The surface this binder covered on the chemotaxis protein CheE from Phenylobacterium was mostly helical, with hydrophobic side chains set among charged and polar ones. The binder was a 124-residue nanobody (VHH). All structures and binding effects here were computed, not observed.

Target sequence: MTKANVFKYENRLAKSLVTKGGMTASEAIRTATAAVEQVRQPTLNEIDATLREIYELGERLRAGADPEALRAMYAAGNRVVAMAGVFGLAELGQAAYSLCELISRLQTSERHNWRMIEVHLDGLRLLRAPDEHSPEHRQAVLAGLRQVATSIG

Starting nanobody: EVQLVESGGGVVQPGGSLRLSCAASGFTSSFIIDYWYRQAAGIERELIAAINSFDITNYVDSVKGRFTISRDNSENTMYLQMNSLRAEDTGLYYCARFVFTPDSSGKLKAYTSWGQGTLVTVSS

Here is the predicted structure of the unmutated complex.
């Protein structure tokens, strides 16, 4: 997406802001908006597939220490961070970032703590549907996750 | 839903000590954050101490080293031990519990319950 030409208050000036290809600034904005909306559902689907991968790895980690599952969860968590900054899921991205921080610290300390991982996975589930909870409660979840993740090491 | 009842407030001289209790009844979650807040007259409620399910604690600077938050899970009760009390510690003290847990259907719930408060007065 190129930087949209955004202008003033009127009208005929919008025509002077023609992008390459003869498109007006208004047409470029509408086209870019439509393109973003067309990737919304595929991006949300990929987030959900990545979350399912994380939850499946979580079942392995519930059973005990598993360095391969931790590495895979770290990688999957970073993919959620990368994808979740759009479409109103910034808080989900913050929870995924906290999960990755927890994993890094657990690996460095060589300790296994399923309950700390579990609460992060529950945080991801809650923040995937953020409108179901008040902003105050979503921030309390995030603050709790950060407190847990930064307590290691 | 969790119900919270504070006790242990009272009148004490500067430099004295009090121990506040917050008894919780009802559902106990897999993840909680317990808080103590205080409110002086004409001022907004101030968070002063917190403890979570992993016993990780936090304090505001004005109470560090003087106050200690703790929890007895067997009695579902949290405490605030207050030492070296000062006149500015006077106020209404509230406990609160943030609960983050699956309900009986497996759906995640996040909510906060508040106690009614207990008065602490520090005066000579």
């Amino acid at each position: 997406m190129t930087k949209a030409n955004v202008f003033k208050y009127e009208n005929r000036l919008a025509k002077s802001l023609v992008t390459k290809g003869g498109m007006t600034a208004s047409e470029a904005i509408r086209t870019a908006t439509a393109a973003v909306e067309q990737v919304r559902q595929p991006t949300l689907n990929e987030i959900d597939a990545t979350l399912r991968e994380i939850y499946e790895l979580g079942e392995r980690l519930r059973a005990g220490a598993d360095p391969e599952a931790l590495r895979a969860m770290y990688a999957a968590g970073n993919r959620v961070v990368a994808m979740a900054g759009v479409f109103g899921l910034a808080e989900l991205g913050q929870a995924a970032y906290s999960l990755c921080e927890l994993i890094s610290r657990l690996q460095t300390s060589e300790r296994h703590n399923w309950r700390m991982i579990e609460v992060h996975l529950d945080g991801l589930r809650l923040l995937r549907a953020p409108d179901e909870h008040s902003p105050e409660h979503r921030q309390a979840v995030l603050a709790g996750l950060r407190q847990v993740a930064t307590s290691i090491g | 839903e969790v119900q919270l009842v504070e006790s242990g407030g009272g009148v004490v001289q500067p430099g004295g000590s009090l121990r506040l209790s917050c008894a919780a009844s009802g559902f106990t979650s897999s993840f909680i954050i317990d808080y103590w807040y205080r409110q002086a007259a004409g001022i907004e409620r101030e968070l002063i101490a917190a403890i979570n399910s992993f016993d990780i604690t936090n304090y505001v600077d004005s109470v560090k080293g003087r106050f200690t938050i703790s929890r007895d899970n067997s009695e579902n009760t949290m405490y605030l031990q207050m030492n070296s009390l000062r006149a500015e510690d006077t106020g209404l003290y509230y406990c609160a519990r943030f609960v983050f847990t699956p309900d009986s259907s497996g759906k995640l719930k996040a909510y906060t319950s508040w106690g009614q408060g207990t008065l602490v007065t520090v005066s000579s």

Numbering is sequential along each chain and follows no antibody scheme. In the starting model, the nanobody's F31 in CDR1 and F54 and I56 in CDR2 lay against the target helices, while its N52 hydrogen-bonded to target Q147. CDR3 supplied the rest of the interface. Each mutation was made on the best design so far, the incumbent, and compared with it.

Trial 1 was K107H in CDR3, and with it the binder's predicted hold loosened greatly. The lysine had formed a salt bridge with target E132, whereas the mutant could not be placed reliably on the target. Histidine is shorter and mostly uncharged at neutral pH, so it probably could not sustain that pairing. K107 stayed.

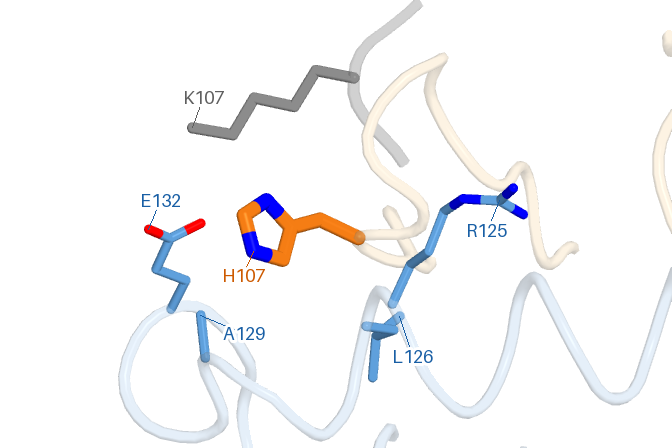
K107H laid onto the earlier design's pose near target R125, L126, A129 and E132, with the old side chain gray, the new one orange and target residues blue. Throughout, dashed lines are the polar contacts of just the one model drawn; only those that persist from model to model count as bonds in the text.

Trial 2, F31M in CDR1, was worth a look because it sharply impaired predicted binding. Phenylalanine had rested against target V119 and G144, and methionine left no trustworthy model of the complex. Hydrophobicity alone was apparently insufficient, perhaps because a flexible, unbranched chain filled this spot poorly.

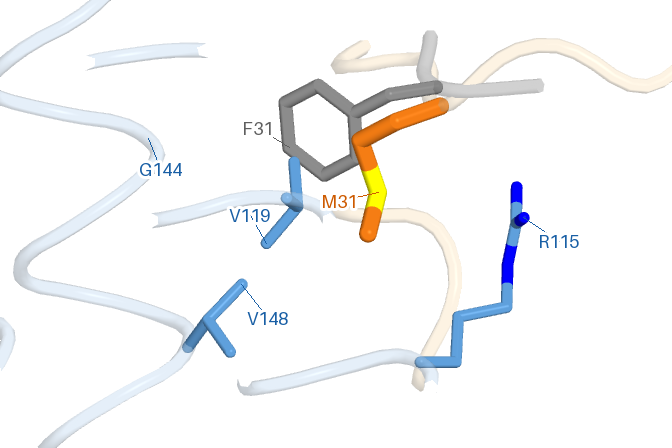
F31M with target R115, V119, G144 and V148.

With P102R in CDR3, trial 3, computed binding went up. Proline had made no consistent contact, but arginine reached target D122 and formed a salt bridge. That seemed to outweigh both the nearby positive charge of target R125 and the loss of packing between binder A110 and target H137. P102R was carried forward.

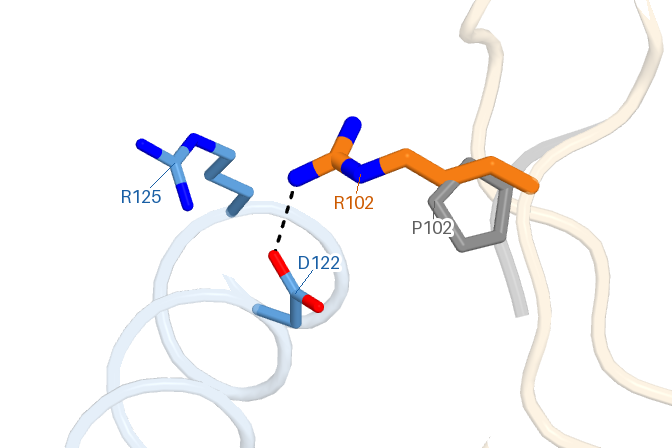
P102R with target D122 and R125.

In silico, trial 4's F98Q in CDR3 lowered affinity by a wide margin. The ring had sat against target H137, A140 and V141, and the glutamine variant had no dependable bound arrangement. A polar amide was presumably a poor substitute on this largely nonpolar patch.

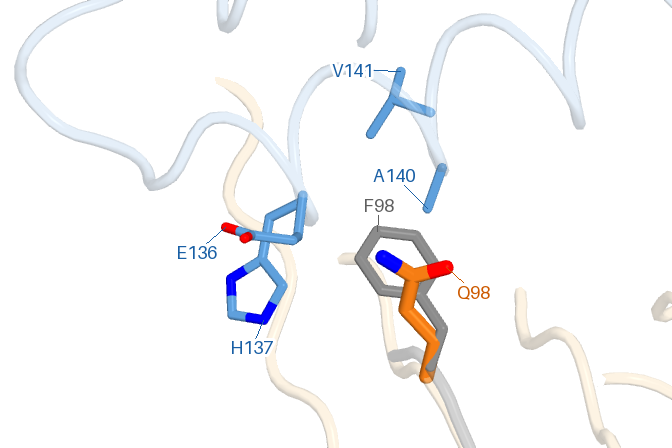
F98Q laid onto the earlier pose, with target E136, H137, A140 and V141.

Introduced into the incumbent's CDR3 in trial 5, L108R produced a loss in predicted binding. Arginine kept leucine's packing against target D122, R125 and L126 and added a salt bridge to D122. Elsewhere, binder R102 gained a bridge to target E118 and no longer sat close to R125, and binder A110 regained its packing with target H137. However, the new arginine itself lay near R125. That repulsion, or the cost of partly burying a charge, may have outweighed the added contacts.

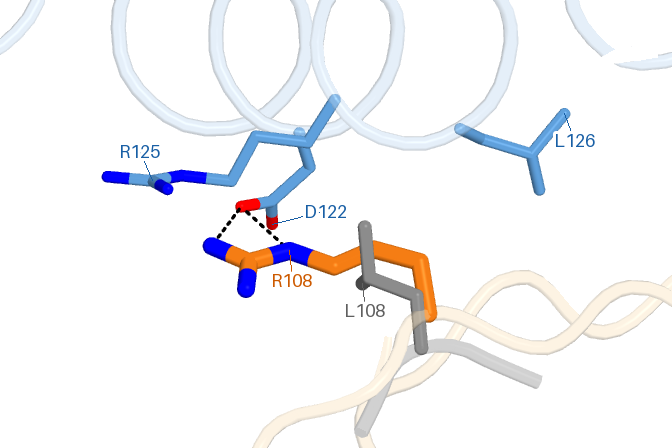
L108R with target D122, R125 and L126.

The F98T mutant of trial 6 was expected to bind far less avidly than the incumbent. As with glutamine, no convincing complex emerged. Threonine is small and partly polar, and it probably could not cover target H137, A140 and V141 as the ring had.

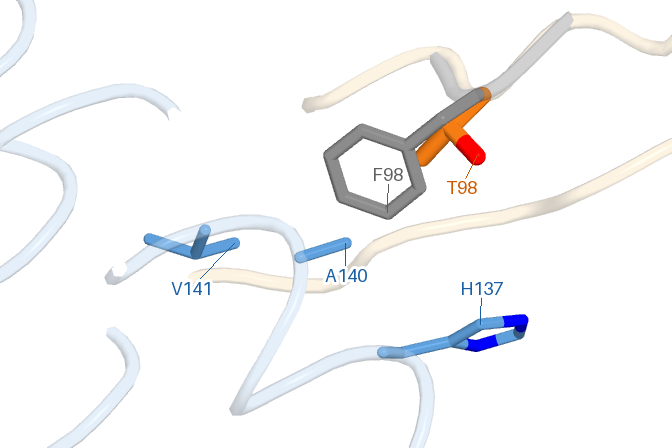
F98T laid onto the earlier pose, with target H137, A140 and V141.

Once F54L was present in CDR2, in trial 7, the modelled hold on the target became much looser. Phenylalanine had spanned target R115, M116 and V148, while the leucine variant's position on the target was uncertain. Since leucine is also hydrophobic, the ring's reach or flat shape was the likely missing ingredient.

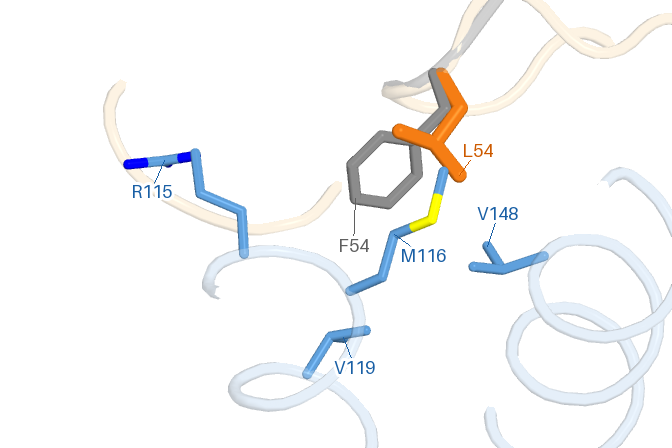
F54L laid onto the earlier pose, with target R115, M116, V119 and V148.

Trial 8, N58L in CDR2, deserved a look because it impaired computed binding. Both asparagine and leucine only grazed target Q147, so the contacts did not explain the drop.

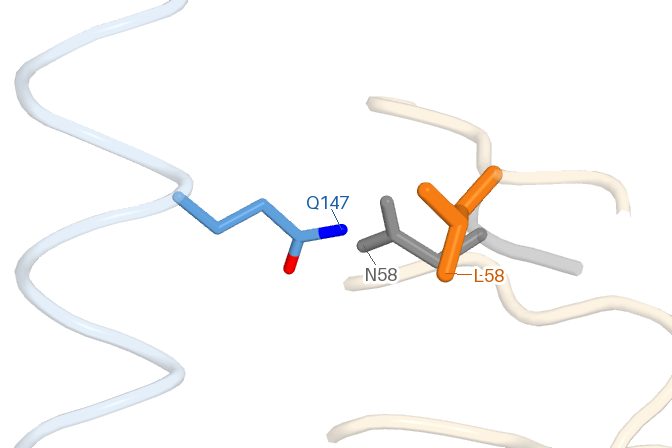
N58L with target Q147.

What happened with F100L in CDR3, trial 9, was that predicted binding rose. Phenylalanine had lain across target V119, D122, G123, L126 and V141, yet leucine merely brushed D122 and L126. Meanwhile, binder A110 recovered its packing against target H137. The smaller residue may have let the loop settle better, although its own contacts did not account for the gain. F100L joined P102R in the incumbent.

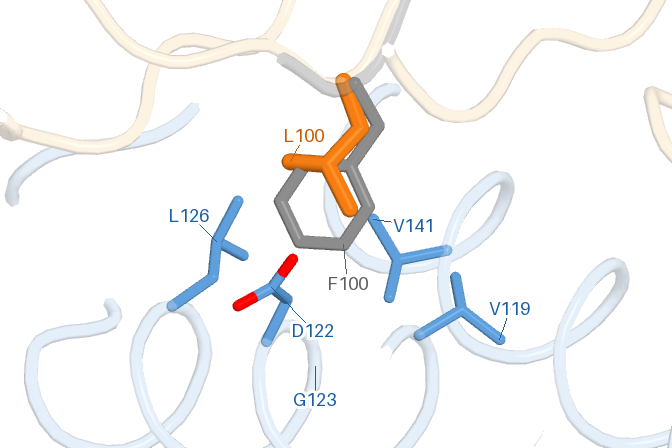
F100L with target V119, D122, G123, L126 and V141.

In trial 10, F31L left computed affinity about where it was. In the incumbent, the ring touched target V119, G144 and V148. Leucine retained only V119, but the neighboring binder residue S30 gained a hydrogen bond to target D122, which may have compensated. Branched leucine thus seemed more acceptable than methionine, though the two were tried on different incumbents. F31 was kept.

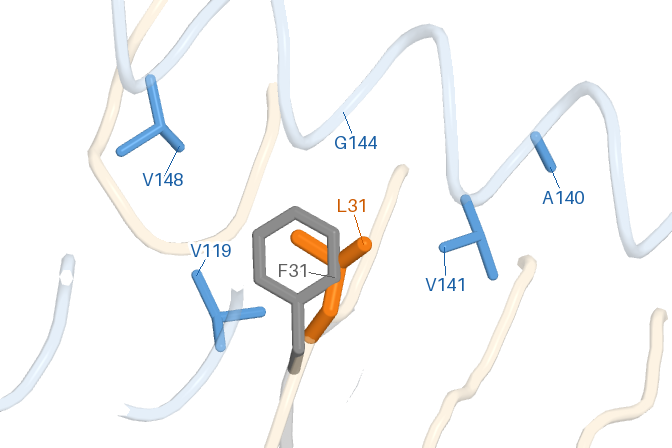
F31L with target V119, A140, V141, G144 and V148.

Placed in CDR3 in trial 11, Y111P produced a large loss in predicted binding. Tyrosine had only glancing contact with target H137, yet the proline variant found no reliable bound position. Proline restricts the backbone and removes its amide hydrogen, so it may have distorted the stretch where binder A110 and T112 met H137.

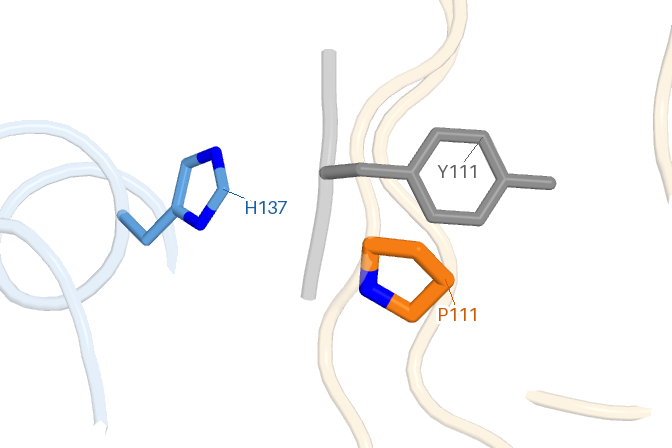
Y111P with target H137.

Trial 12's CDR2 mutant, I56T, was predicted to bind much more weakly than the incumbent. Isoleucine had fitted against target Q147, V148 and S151, whereas threonine just skimmed Q147 and S151. Over in CDR3, A110 lost its packing and T112 its hydrogen bond with target H137. The smaller, more polar side chain may therefore have changed how the whole nanobody sat.

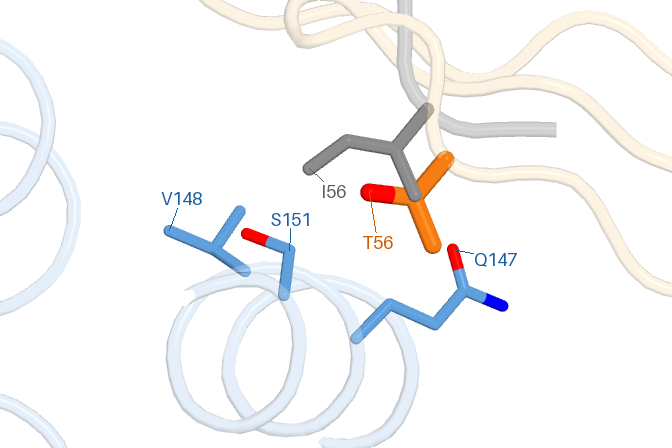
I56T with target Q147, V148 and S151.

With L108V in place in trial 13, the predicted hold tightened. Valine stayed against target R125 and L126 but gave up leucine's contact with D122. Binder L100 now nestled against target D122 and V141, and binder R102 added packing with D122, although A110 lost its backbone hydrogen bond to target H137. A shorter, still nonpolar side chain plausibly made room for the rest of the loop. L108V was carried forward with P102R and F100L.

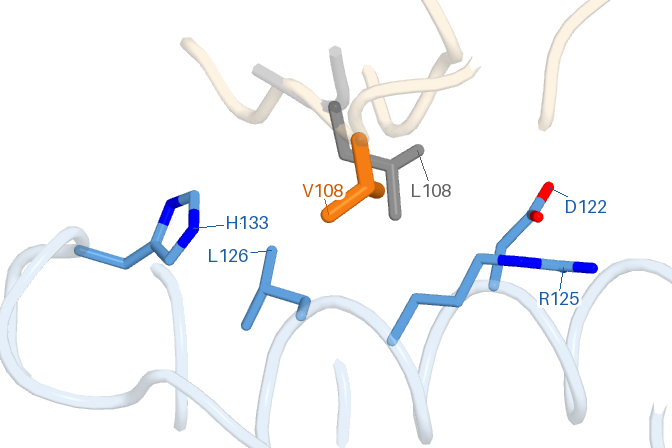
L108V with target D122, R125, L126 and H133.

Trial 14, S29D in CDR1, was worth noting because it hardly moved predicted binding. Neither serine nor aspartate made lasting contact with the target, so the added charge probably had little to act on. The incumbent stood.

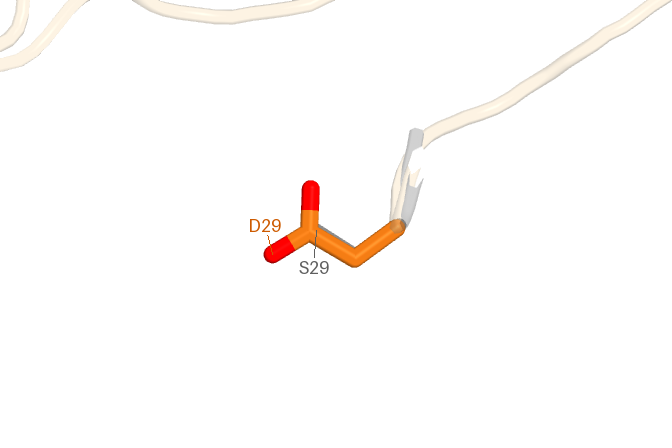
S29D, with no target residue close enough to be drawn.

With R102N in trial 15, modelled binding went down. Arginine had lain along target D122 and R125 and formed a salt bridge with D122. Asparagine still touched D122 and hydrogen-bonded to it, and binder V108 gained contact there too. A neutral hydrogen bond apparently did not replace the charge pairing and reach of arginine.

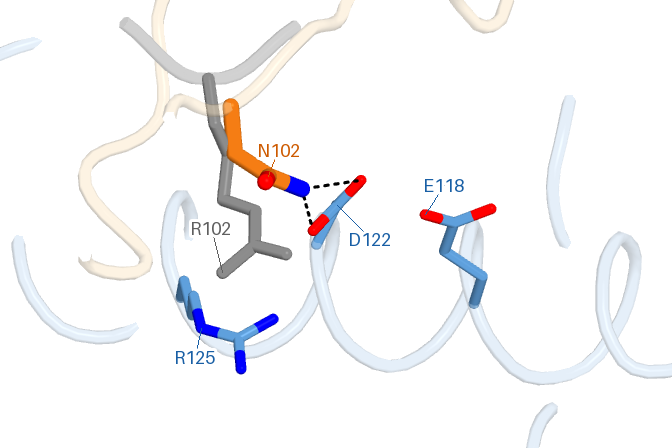
R102N with target E118, D122 and R125.

In silico, V108E lowered affinity in trial 16. Glutamate kept valine's contacts and formed a salt bridge with target R125, but also pressed against the negatively charged D122. Binder A110 regained its backbone bond to target H137, while L100 lost its packing with target V141, and R102 with target D122 and R125. Taken with L108R, this suggested that either charge at 108 met a repelling neighbor along with its partner.

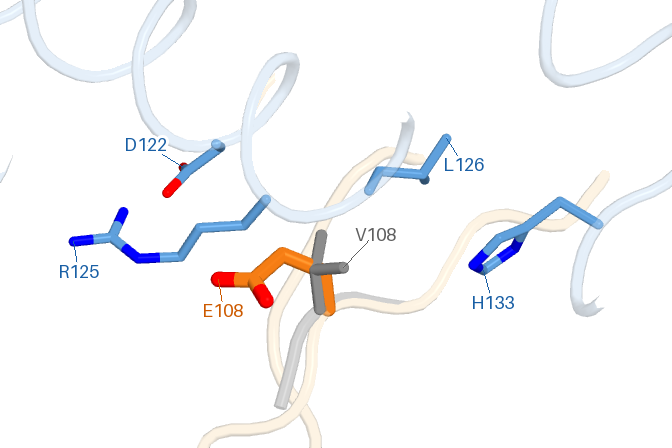
V108E with target D122, R125, L126 and H133.

Introduced in trial 17, N58D produced essentially no change in predicted binding and was not kept. Aspartate, like asparagine, made only marginal contact with target Q147. Given the drop with leucine, this position may simply have suited a small polar residue.

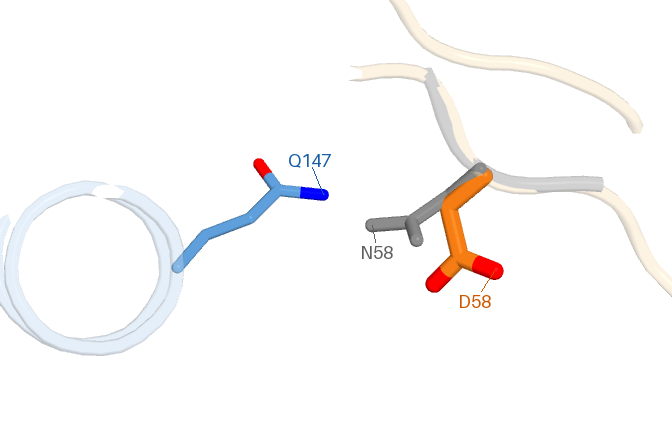
N58D with target Q147.

The F98Y mutant of trial 18 was expected to bind less avidly than the incumbent. Tyrosine preserved the ring's contacts with target H137, A140 and V141 and added a hydrogen bond to the H137 backbone. Binder A110 also bonded to H137 and V108 reached target D122, but binder L100 lost its packing with target V141. Accommodating the hydroxyl may have cost more than the new bonds returned. The loss was milder than with glutamine or threonine, consistent with a preference for a nonpolar ring.

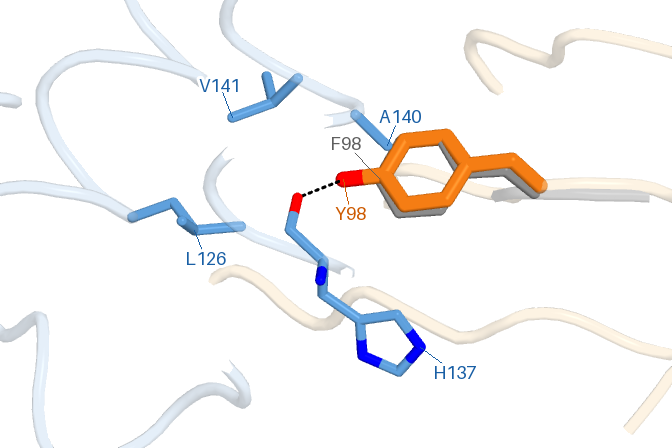
F98Y with target L126, H137, A140 and V141.

The best design in the series was F100L+P102R+L108V, which ranked far above the start in predicted binding and had a confidently modelled interface.

Final nanobody: EVQLVESGGGVVQPGGSLRLSCAASGFTSSFIIDYWYRQAAGIERELIAAINSFDITNYVDSVKGRFTISRDNSENTMYLQMNSLRAEDTGLYYCARFVLTRDSSGKVKAYTSWGQGTLVTVSS

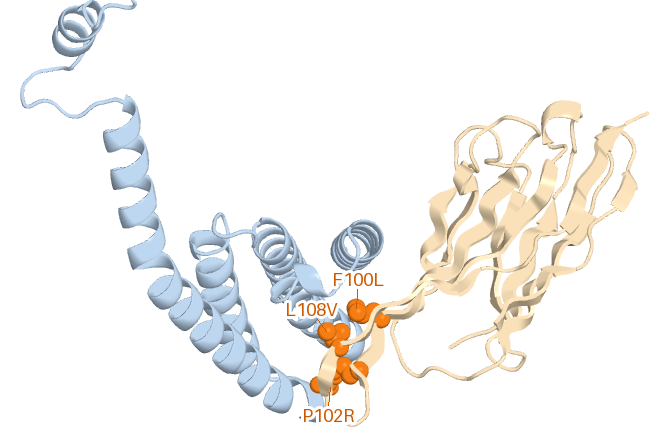
The whole final complex, with the target pale blue, the binder pale orange and the side chains of F100L+P102R+L108V as orange spheres.

For this face of CheE, the predictions favored a hydrophobic foundation on the binder: phenylalanine at 54 against target R115, M116 and V148, phenylalanine at 98 against target H137, A140 and V141, and isoleucine at 56 beside target Q147 and S151. Binder position 31 accepted phenylalanine or leucine over target V119. Long, positive side chains were favored where they could reach an acid, with binder R102 pairing with target D122 and binder K107 with target E132. The best model also had hydrogen bonds from binder N52 to target Q147 and binder T112 to target H137, though neither position was varied.

At binder positions 100 and 108, the predictions preferred less bulk, with leucine and valine respectively. They argued against either charge at 108, smaller or more polar replacements at 54, 56 and 98, methionine at 31, leucine at 58, histidine at 107 and proline at 111. An extra salt bridge or hydrogen bond did not improve predicted binding at 108 or 98, so such a contact was best judged together with the charges and packing around it.